Q: The target is an ATP-binding protein from Hyphomicrobiales, possibly a single domain of it: MIFVGGASGTGKTTAIERFVARHPDFIHLRASKILSDRKRPLQNLSFADLEENQLVLRNALLASNLRSKVILDGHATIPVTGGYYNVPVSFFDQLPLSALIFLWADPKILLQRKGAPVDARDVKVIEELQRVELQQMRFVANRRDCPFDTVNAMEEHMLEKLLLKHGEAVRFI

The starting binder is a nanobody: QVQLQESGGGLVQPGGSLRLSCAASGSLSSMYSVGWYRQPPGKQREWVATITDSGNIFYADSVKGRFAISRDNAKNTVYLQMNDLKPEDTAVYYCNARPILSQSWGQGTQVTVSS

Structure prediction before any mutation:
């Protein structure tokens, strides 16, 4: 299982969908879709919602007899009032992770995609969001002793190369 | 497992048009993706077009601007509109439907583009 993380609006889900269309032996699992299919809230989350969502997501992932190339599309941090919720490393410990990929974008590009003015305050918010996601993903990768790469969202060909590389490394049976 | 049946293939002159249909035995609205692949004579199967449950549509570079994928969830049917057909588009065309953890293939329909 390859975990692909990154801030909202990087085009992560679309890039993975395009990859899987070209490489149909890969399976794309979206954390937000798994939760929404189970009627879990995705916005304005309490701490109880955050904890229940991780439990629901883990149980769904473990119940899926995953024997092929799998890409988990998700987040390692979730914005909350007054800061960030770090997805517990125990969540990742229970998964058959083989690599982590952090997809990032220039904050100005992310703001332009939203149709918003490029404001220095909003740029700083996006910078912080990407920094905390990167920090949590790097911490998980170090704990799991598995490969960790960062990819600019504008360099989709690099994401494809890394997904193929790590998909092949897992399939020696 | 969903069953898929392609139709609408045939012989067409270069520059002509065809519309392929793929009827599904189950709901297409629950699929991760639905799409079209083709196998040219003596070649491996290649990707043509995909539509995802998020509504994203992707095309192979060789067909972009000439082909259009669509679906009708009420009829459980996927379409491939093929315009400005070229001899290199000659292939068996396969419908593909993907739930989350598996995929299903149709039997295929022959498209021949010849003068």
């Amino acid at each position: 299982m390859i975990f692909v993380g990154g801030a909202s609006g990087t085009g992560k889900t679309t890039a993975i969908e395009r990859f899987v269309a070209r490489h149909p032996d890969f399976i794309h699992l979206r954390a937000s879709k798994i939760l929404s299919d189970r009627k879990r809230p995705l916005q304005n989350l309490s701490f109880a919602d955050l904890e229940e969502n991780q439990l629901v997501l883990r149980n769904a992932l473990l119940a899926s007899n995953l024997r092929s190339k799998v890409i988990l599309d998700g987040h390692a941090t979730i914005p909350v009032t007054g800061g960030y919720y770090n997805v517990p490393v125990s969540f990742f410990d229970q998964l058959p992770l083989s690599a982590l990929i952090f997809l990032w974008a220039d904050p100005k590009i992310l703001l332009q995609r939203k149709g918003a003015p490029v404001d220095a305050r909003d740029v700083k918010v996006i910078e912080e969001l990407q920094r905390v996601e990167l920090q949590q993903m790097r911490f998980v990768a170090n704990r799991r002793d598995c490969p960790f790469d960062t990819v600019n969202a504008m360099e989709e060909h690099m994401l494809e190369k890394l997904l193929l590389k790590h998909g092949e490394a897992v399939r020696f049976i | 497992q969903v069953q898929l049946q392609e139709s609408g293939g045939g012989l067409v002159q270069p520059g002509g048009s065809l519309r392929l249909s793929c009827a599904a035995s189950g709901s297409l609205s629950s699929m991760y993706s639905v799409g079209w692949y083709r196998q040219p004579p003596g070649k491996q199967r290649e990707w043509v077009a995909t539509i995802t449950d998020s509504g994203n549509i992707f095309y192979a570079d060789s067909v972009k601007g000439r082909f259009a994928i669509s679906r009708d969830n009420a009829k459980n049917t996927v379409y491939l509109q093929m315009n400005d057909l070229k001899p290199e588009d000659t292939a068996v065309y396969y419908c593909n439907a993907r739930p989350i953890l598996s995929q299903s293939w149709g039997q295929g329909t022959q498209v021949t583009v010849s003068s």

Where do they meet?

A: All structures and outcomes here come from prediction rather than experiment. Numbering runs sequentially along each chain, without an antibody scheme.

The site spans a target helix bearing Thr14, Glu17, Arg18, Val20, Ala21 and Arg22, a loop from Pro24 to Phe26, and a strand from Ile27 to Arg30, with Lys33, Asp37, Ser64 and Leu66 nearby. The binder's CDR2 and framework residues Tyr37 and Trp47 meet the helix, CDR1 reaches His28, and CDR3 lies along the loop and strand.

Q: The first candidate changes the binder's Tyr32 to His, Arg98 to Ile and Ile100 to Leu. How does it fare?

A: It ranks far lower than the start, with no reliable binding pose predicted. In CDR1, Tyr32 originally hydrogen-bonds to target His28 and rests against Glu17 and Val20. In CDR3, Arg98 bonds to the target backbone at Pro24 and Phe26, while Ile100 only grazes the strand. Isoleucine cannot replace arginine's hydrogen bonds, but the blame cannot be assigned to one change.

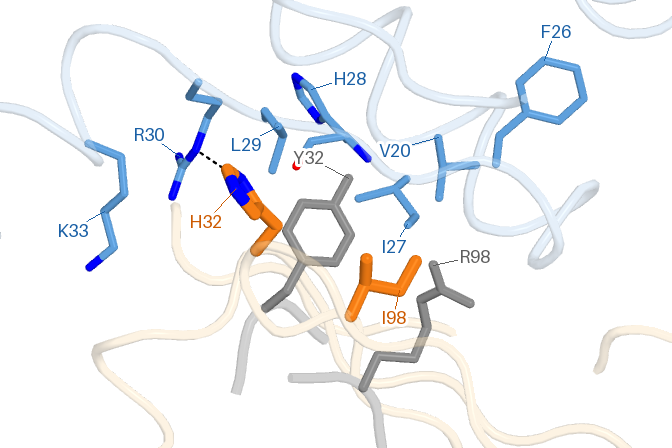
Tyr32 to His and Arg98 to Ile near target Phe26 and His28, with old side chains gray, new ones orange and target residues blue. In every panel, a dashed line is a polar contact in that particular model; the text counts only contacts that most of the models share.

Q: What about Phe58 to Trp, in the binder's CDR2?

A: This also ranks far lower. Phe58 lies against target Thr14, Glu17 and Arg18, whereas the tryptophan version finds no trustworthy placement. The larger ring may not fit against the helix.

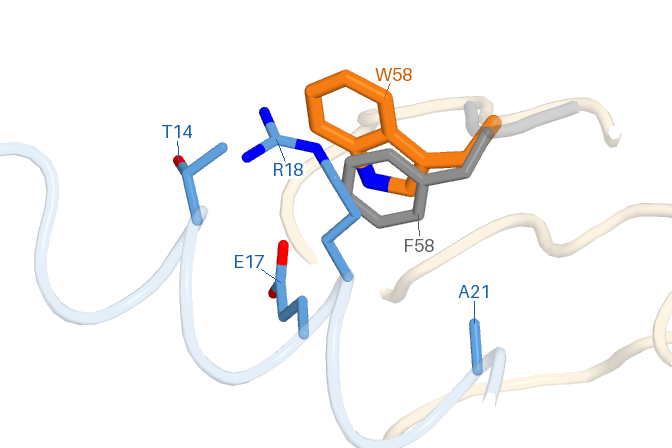
Phe58 to Trp beside target Thr14, Glu17, Arg18 and Ala21.

Q: And the binder's Ile100 to Tyr?

A: That ranks higher and becomes the working design. Isoleucine merely brushes target Ile27 and Leu29, but tyrosine hydrogen-bonds to Arg30 and leans on Lys33. Its longer reach and polar tip probably suit these basic residues.

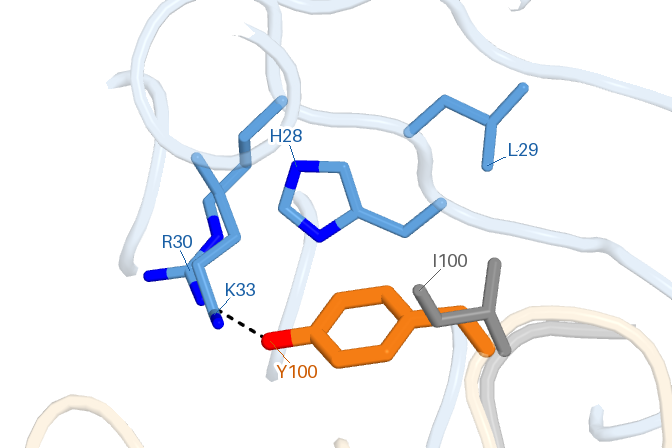
Ile100 to Tyr with target Leu29, Arg30 and Lys33.

Q: With Tyr100 in place, what does Phe58 to Trp do?

A: The candidate ranks far lower than the working design. Phenylalanine's fit against target Thr14, Glu17 and Arg18 again gives way to an uncertain pose, so the tyrosine does not compensate.

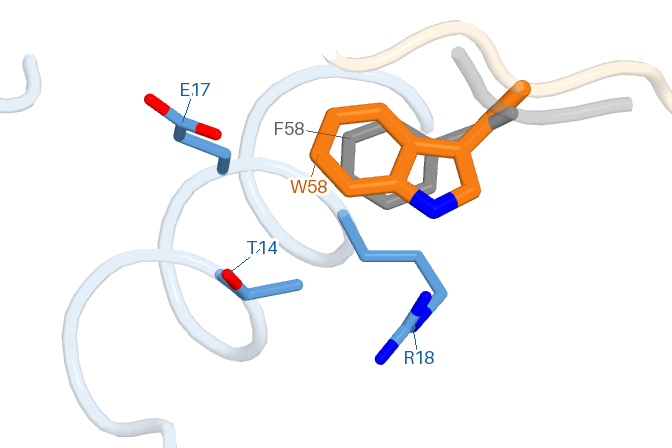
Phe58 to Trp near target Thr14, Glu17 and Arg18.

Q: Suppose Phe58 goes to Ser?

A: The ranking is far lower here too. Of the ring's helix partners, serine only skims Arg18. The binder's Tyr32 also comes away from target Glu17, and its Thr50 from Ala21. Serine seems too small to seat the binder on the helix.

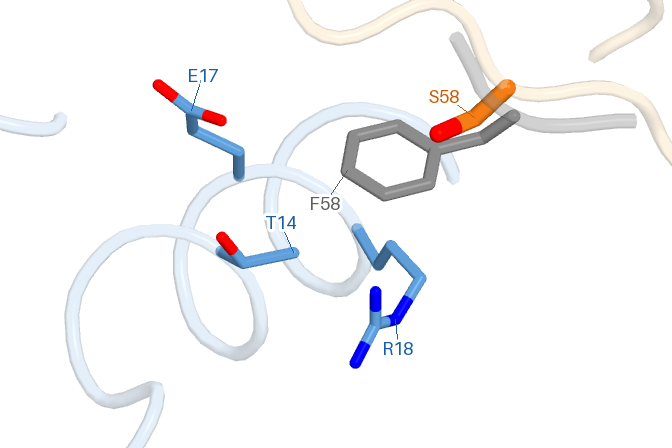
Phe58 to Ser facing target Thr14, Glu17 and Arg18.

Q: How does Asn56 to Arg in CDR2 compare?

A: It ranks about level, so the working design stays. Asparagine hydrogen-bonds to target Thr14 and Glu17. Arginine keeps the Thr14 bond, packs there and forms a salt bridge with Glu17, while the binder's Trp105 gains contact with target Pro24. However, the binder's Thr52 loses its bond to Glu17, so gains and losses may cancel.

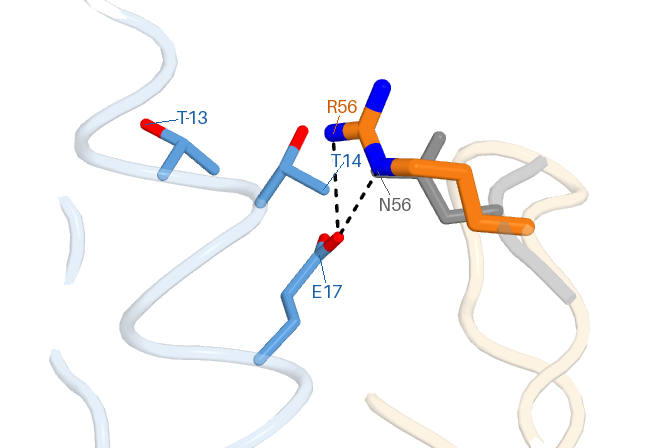
Asn56 to Arg alongside target Thr13, Thr14 and Glu17.

Q: What happens with Leu101 to His in CDR3?

A: It ranks lower. Leucine sits against target Ser64, while histidine makes only glancing contact with Ile27, Leu29 and Ser64. A polar ring is plausibly a poorer match for this partly greasy patch.

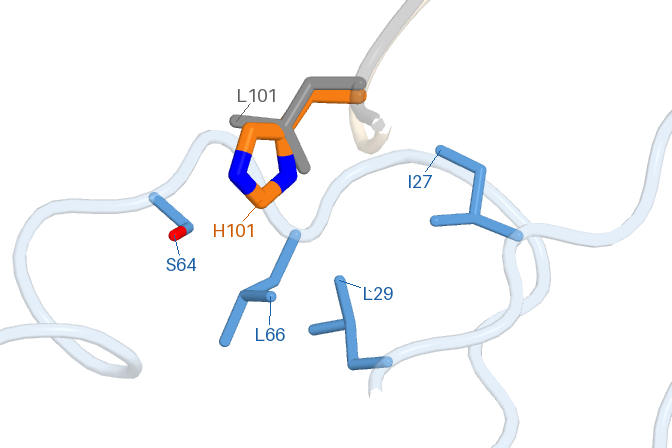
Leu101 to His among target Ile27, Leu29, Ser64 and Leu66.

Q: And Ser54 to Thr in CDR2?

A: Threonine ranks higher and is carried forward with Tyr100. It keeps serine's hydrogen bond to target Glu17 and now packs against that residue too, although the binder's Tyr32 no longer does. The added methyl group likely supplies the closer fit while the hydroxyl keeps its role.

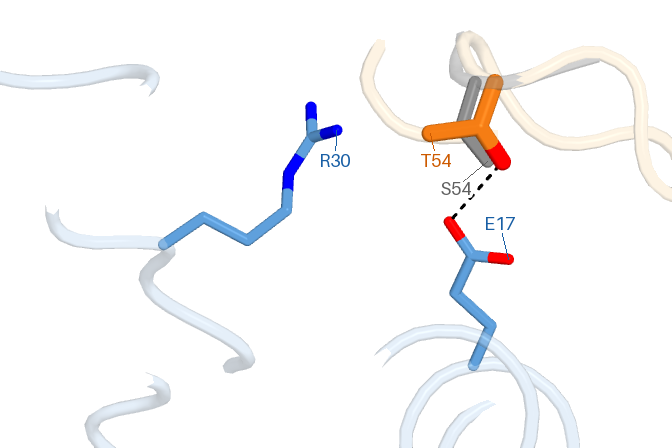
Ser54 to Thr with target Glu17 and Arg30.

Q: What of Tyr32 to Phe, Thr52 to Leu and Arg98 to Ala together?

A: The combination ranks far lower and has no dependable pose. It strips away the groups that hydrogen-bond to target His28, Glu17 and the loop backbone, respectively. Any of those losses could be responsible.

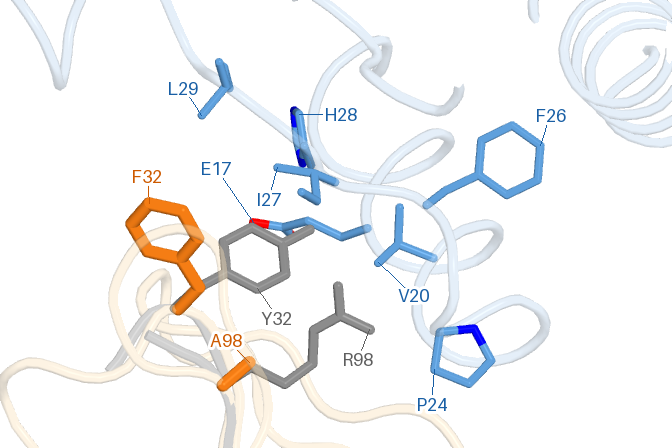
Tyr32 to Phe and Arg98 to Ala, overlaid on the earlier design's pose, near target Pro24, Phe26 and His28.

Q: And Tyr32 to His, Asp53 to Ile and Arg98 to Ser?

A: Again the candidate ranks far lower, and its placement is unresolved. In CDR2, Asp53 sits close to the like-charged target Glu17 but forms a salt bridge with Arg30. Isoleucine would remove both the repulsion and the attraction, while the other changes alter the residues holding His28 and the loop. Their effects cannot be separated.

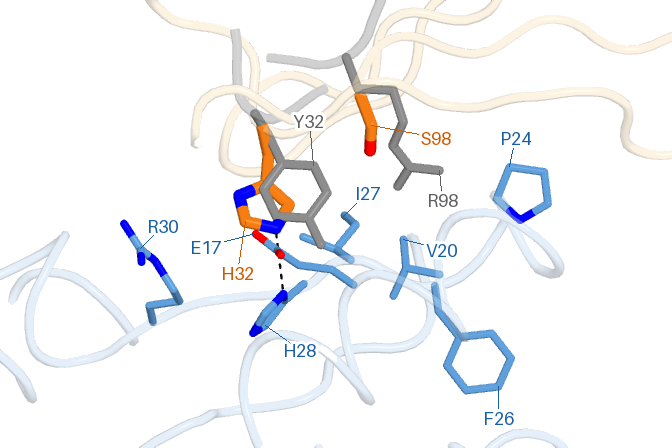
Tyr32 to His and Arg98 to Ser around target Pro24, Phe26, His28 and Arg30.

Q: What does Thr52 to Arg do in CDR2?

A: It ranks far lower. Threonine hydrogen-bonds to target Glu17. Arginine still lies against Glu17 but bonds to His28 instead, bringing its positive charge near Arg30. The binder's Tyr32 loses His28 and its Tyr100 loses Lys33, though Leu101 gains target Leu66. Charge repulsion and competition with Tyr32 are likely causes.

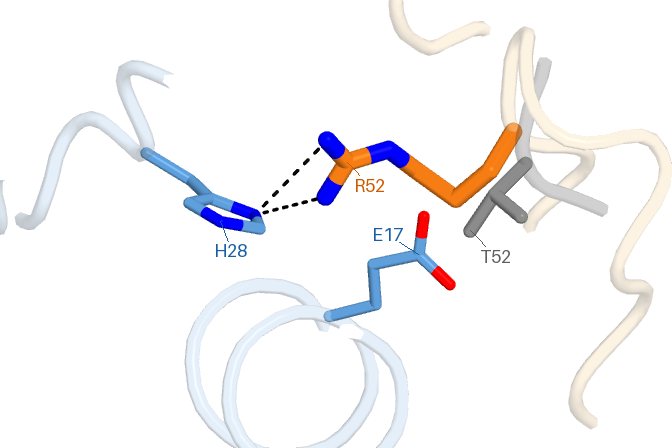
Thr52 to Arg beside target Glu17 and His28.

Q: How about the binder's Arg98 to Trp alone?

A: Far lower is how it ranks, with no convincing pose. Arginine rests on target Pro24 and hydrogen-bonds to the backbone there and at Phe26. A rigid indole probably cannot mimic its flexible reach and hydrogen-bond donors. Replacing this residue is enough by itself to unsettle the predicted complex.

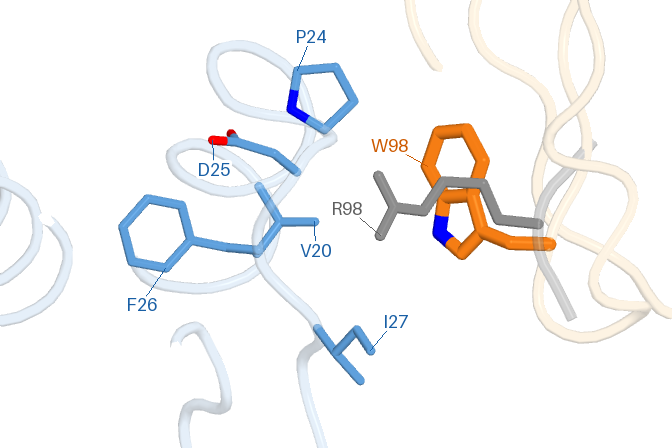
Arg98 to Trp, overlaid on the earlier design's pose, with target Pro24, Asp25 and Phe26.

Q: And the binder's Asn56 to Thr?

A: This one ranks lower. Asparagine's bonds to target Thr14 and Glu17 dwindle to faint contact, and the binder's Thr52 loses its bond to Glu17 as Thr54 loses its packing there. Since arginine is tolerated, threonine may simply be too short.

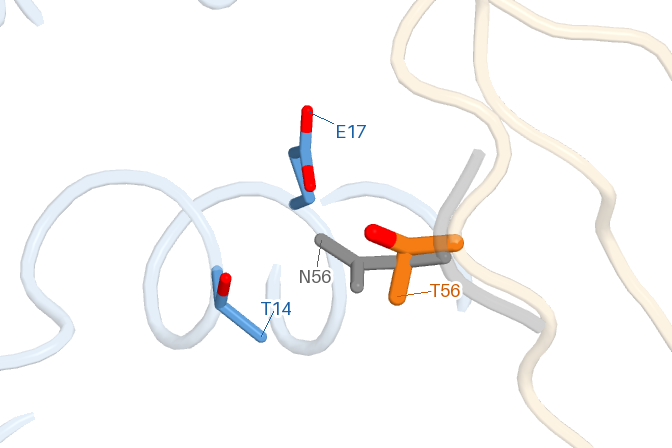
Asn56 to Thr opposite target Thr14 and Glu17.

Q: What comes of Ser30 to Gly, Thr52 to Phe and Tyr100 to Gln?

A: Together they rank higher, and all three enter the working design. Position 30, in CDR1, has no lasting target contact before or after. Phe52 gives up the hydrogen bond to target Glu17 but covers both Glu17 and Ala21, which the binder's Thr50 no longer touches. Gln100 trades tyrosine's packing on Lys33 for slight contact with Ile27, Leu29 and Asp37. The new ring on the helix could help, but no change is isolated.

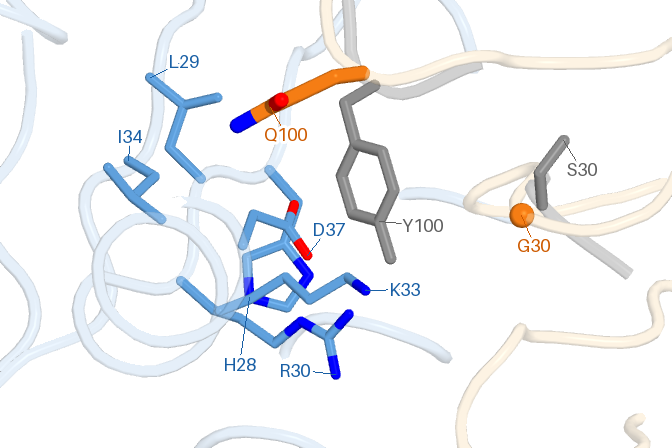
Tyr100 to Gln and Ser30 to Gly, with target Leu29, Arg30, Lys33 and Asp37.

Q: And Phe52 to Gly, Asp53 to Gln and Phe58 to Leu?

A: That candidate ranks far lower. Gly52 hardly reaches target Glu17 and leaves Ala21, while Leu58 keeps Glu17 and Arg18 but loses Thr14. Gln53 swaps the Arg30 salt bridge for a hydrogen bond and meets Lys33. The binder's Thr54 also lets go of Glu17. Losing both rings may loosen the hold on the helix, though the glutamine could contribute.

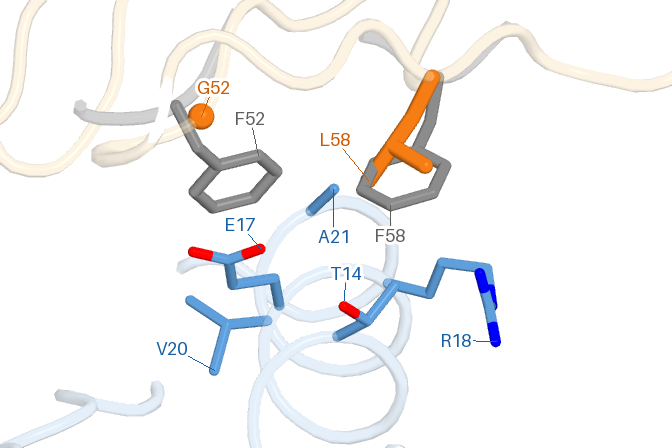
Phe58 to Leu and Phe52 to Gly along target Thr14, Glu17, Arg18 and Ala21.

Q: Which design is best overall?

A: The one carrying Ser30 to Gly, Thr52 to Phe, Ser54 to Thr and Ile100 to Gln. It ranks far higher than the start, and its interface is confidently predicted.

Its sequence is: QVQLQESGGGLVQPGGSLRLSCAASGSLSGMYSVGWYRQPPGKQREWVATIFDTGNIFYADSVKGRFAISRDNAKNTVYLQMNDLKPEDTAVYYCNARPQLSQSWGQGTQVTVSS

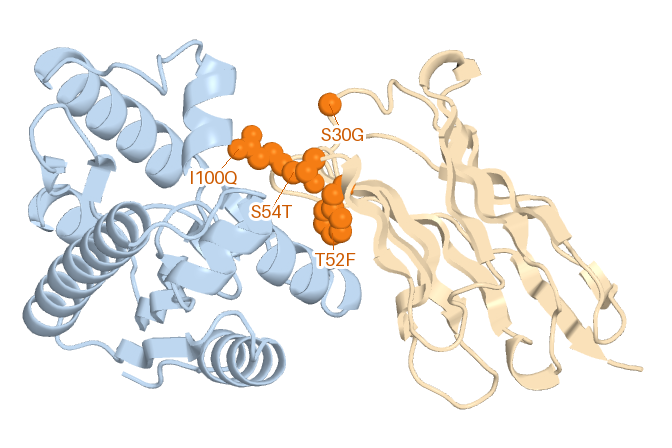
The final complex, with the target pale blue, the binder pale orange and side chains that differ from the start as orange spheres.

Q: What does this target want from a binder?

A: On the helix, the predictions favor phenylalanine at binder position 58 and polar side chains that reach target Glu17: threonine at 54, and asparagine or arginine at 56. Phe52 suits the surface over Glu17 and Ala21, though its own contribution is uncertain, and framework Tyr37 and Trp47 cover the helix end.

Along the loop and strand, they favor Arg98 for bonding to the target backbone, at Val20 and Phe26 in the final design, and nonpolar Leu101 by Ser64. The binder's Tyr32 on His28 and Asp53 on Arg30 persist, but neither is changed alone. Position 100 accommodates tyrosine or, alongside other changes, glutamine.

The predictions argue against a much larger or smaller residue at 58, arginine at 52, threonine at 56, histidine at 101, and giving up Arg98.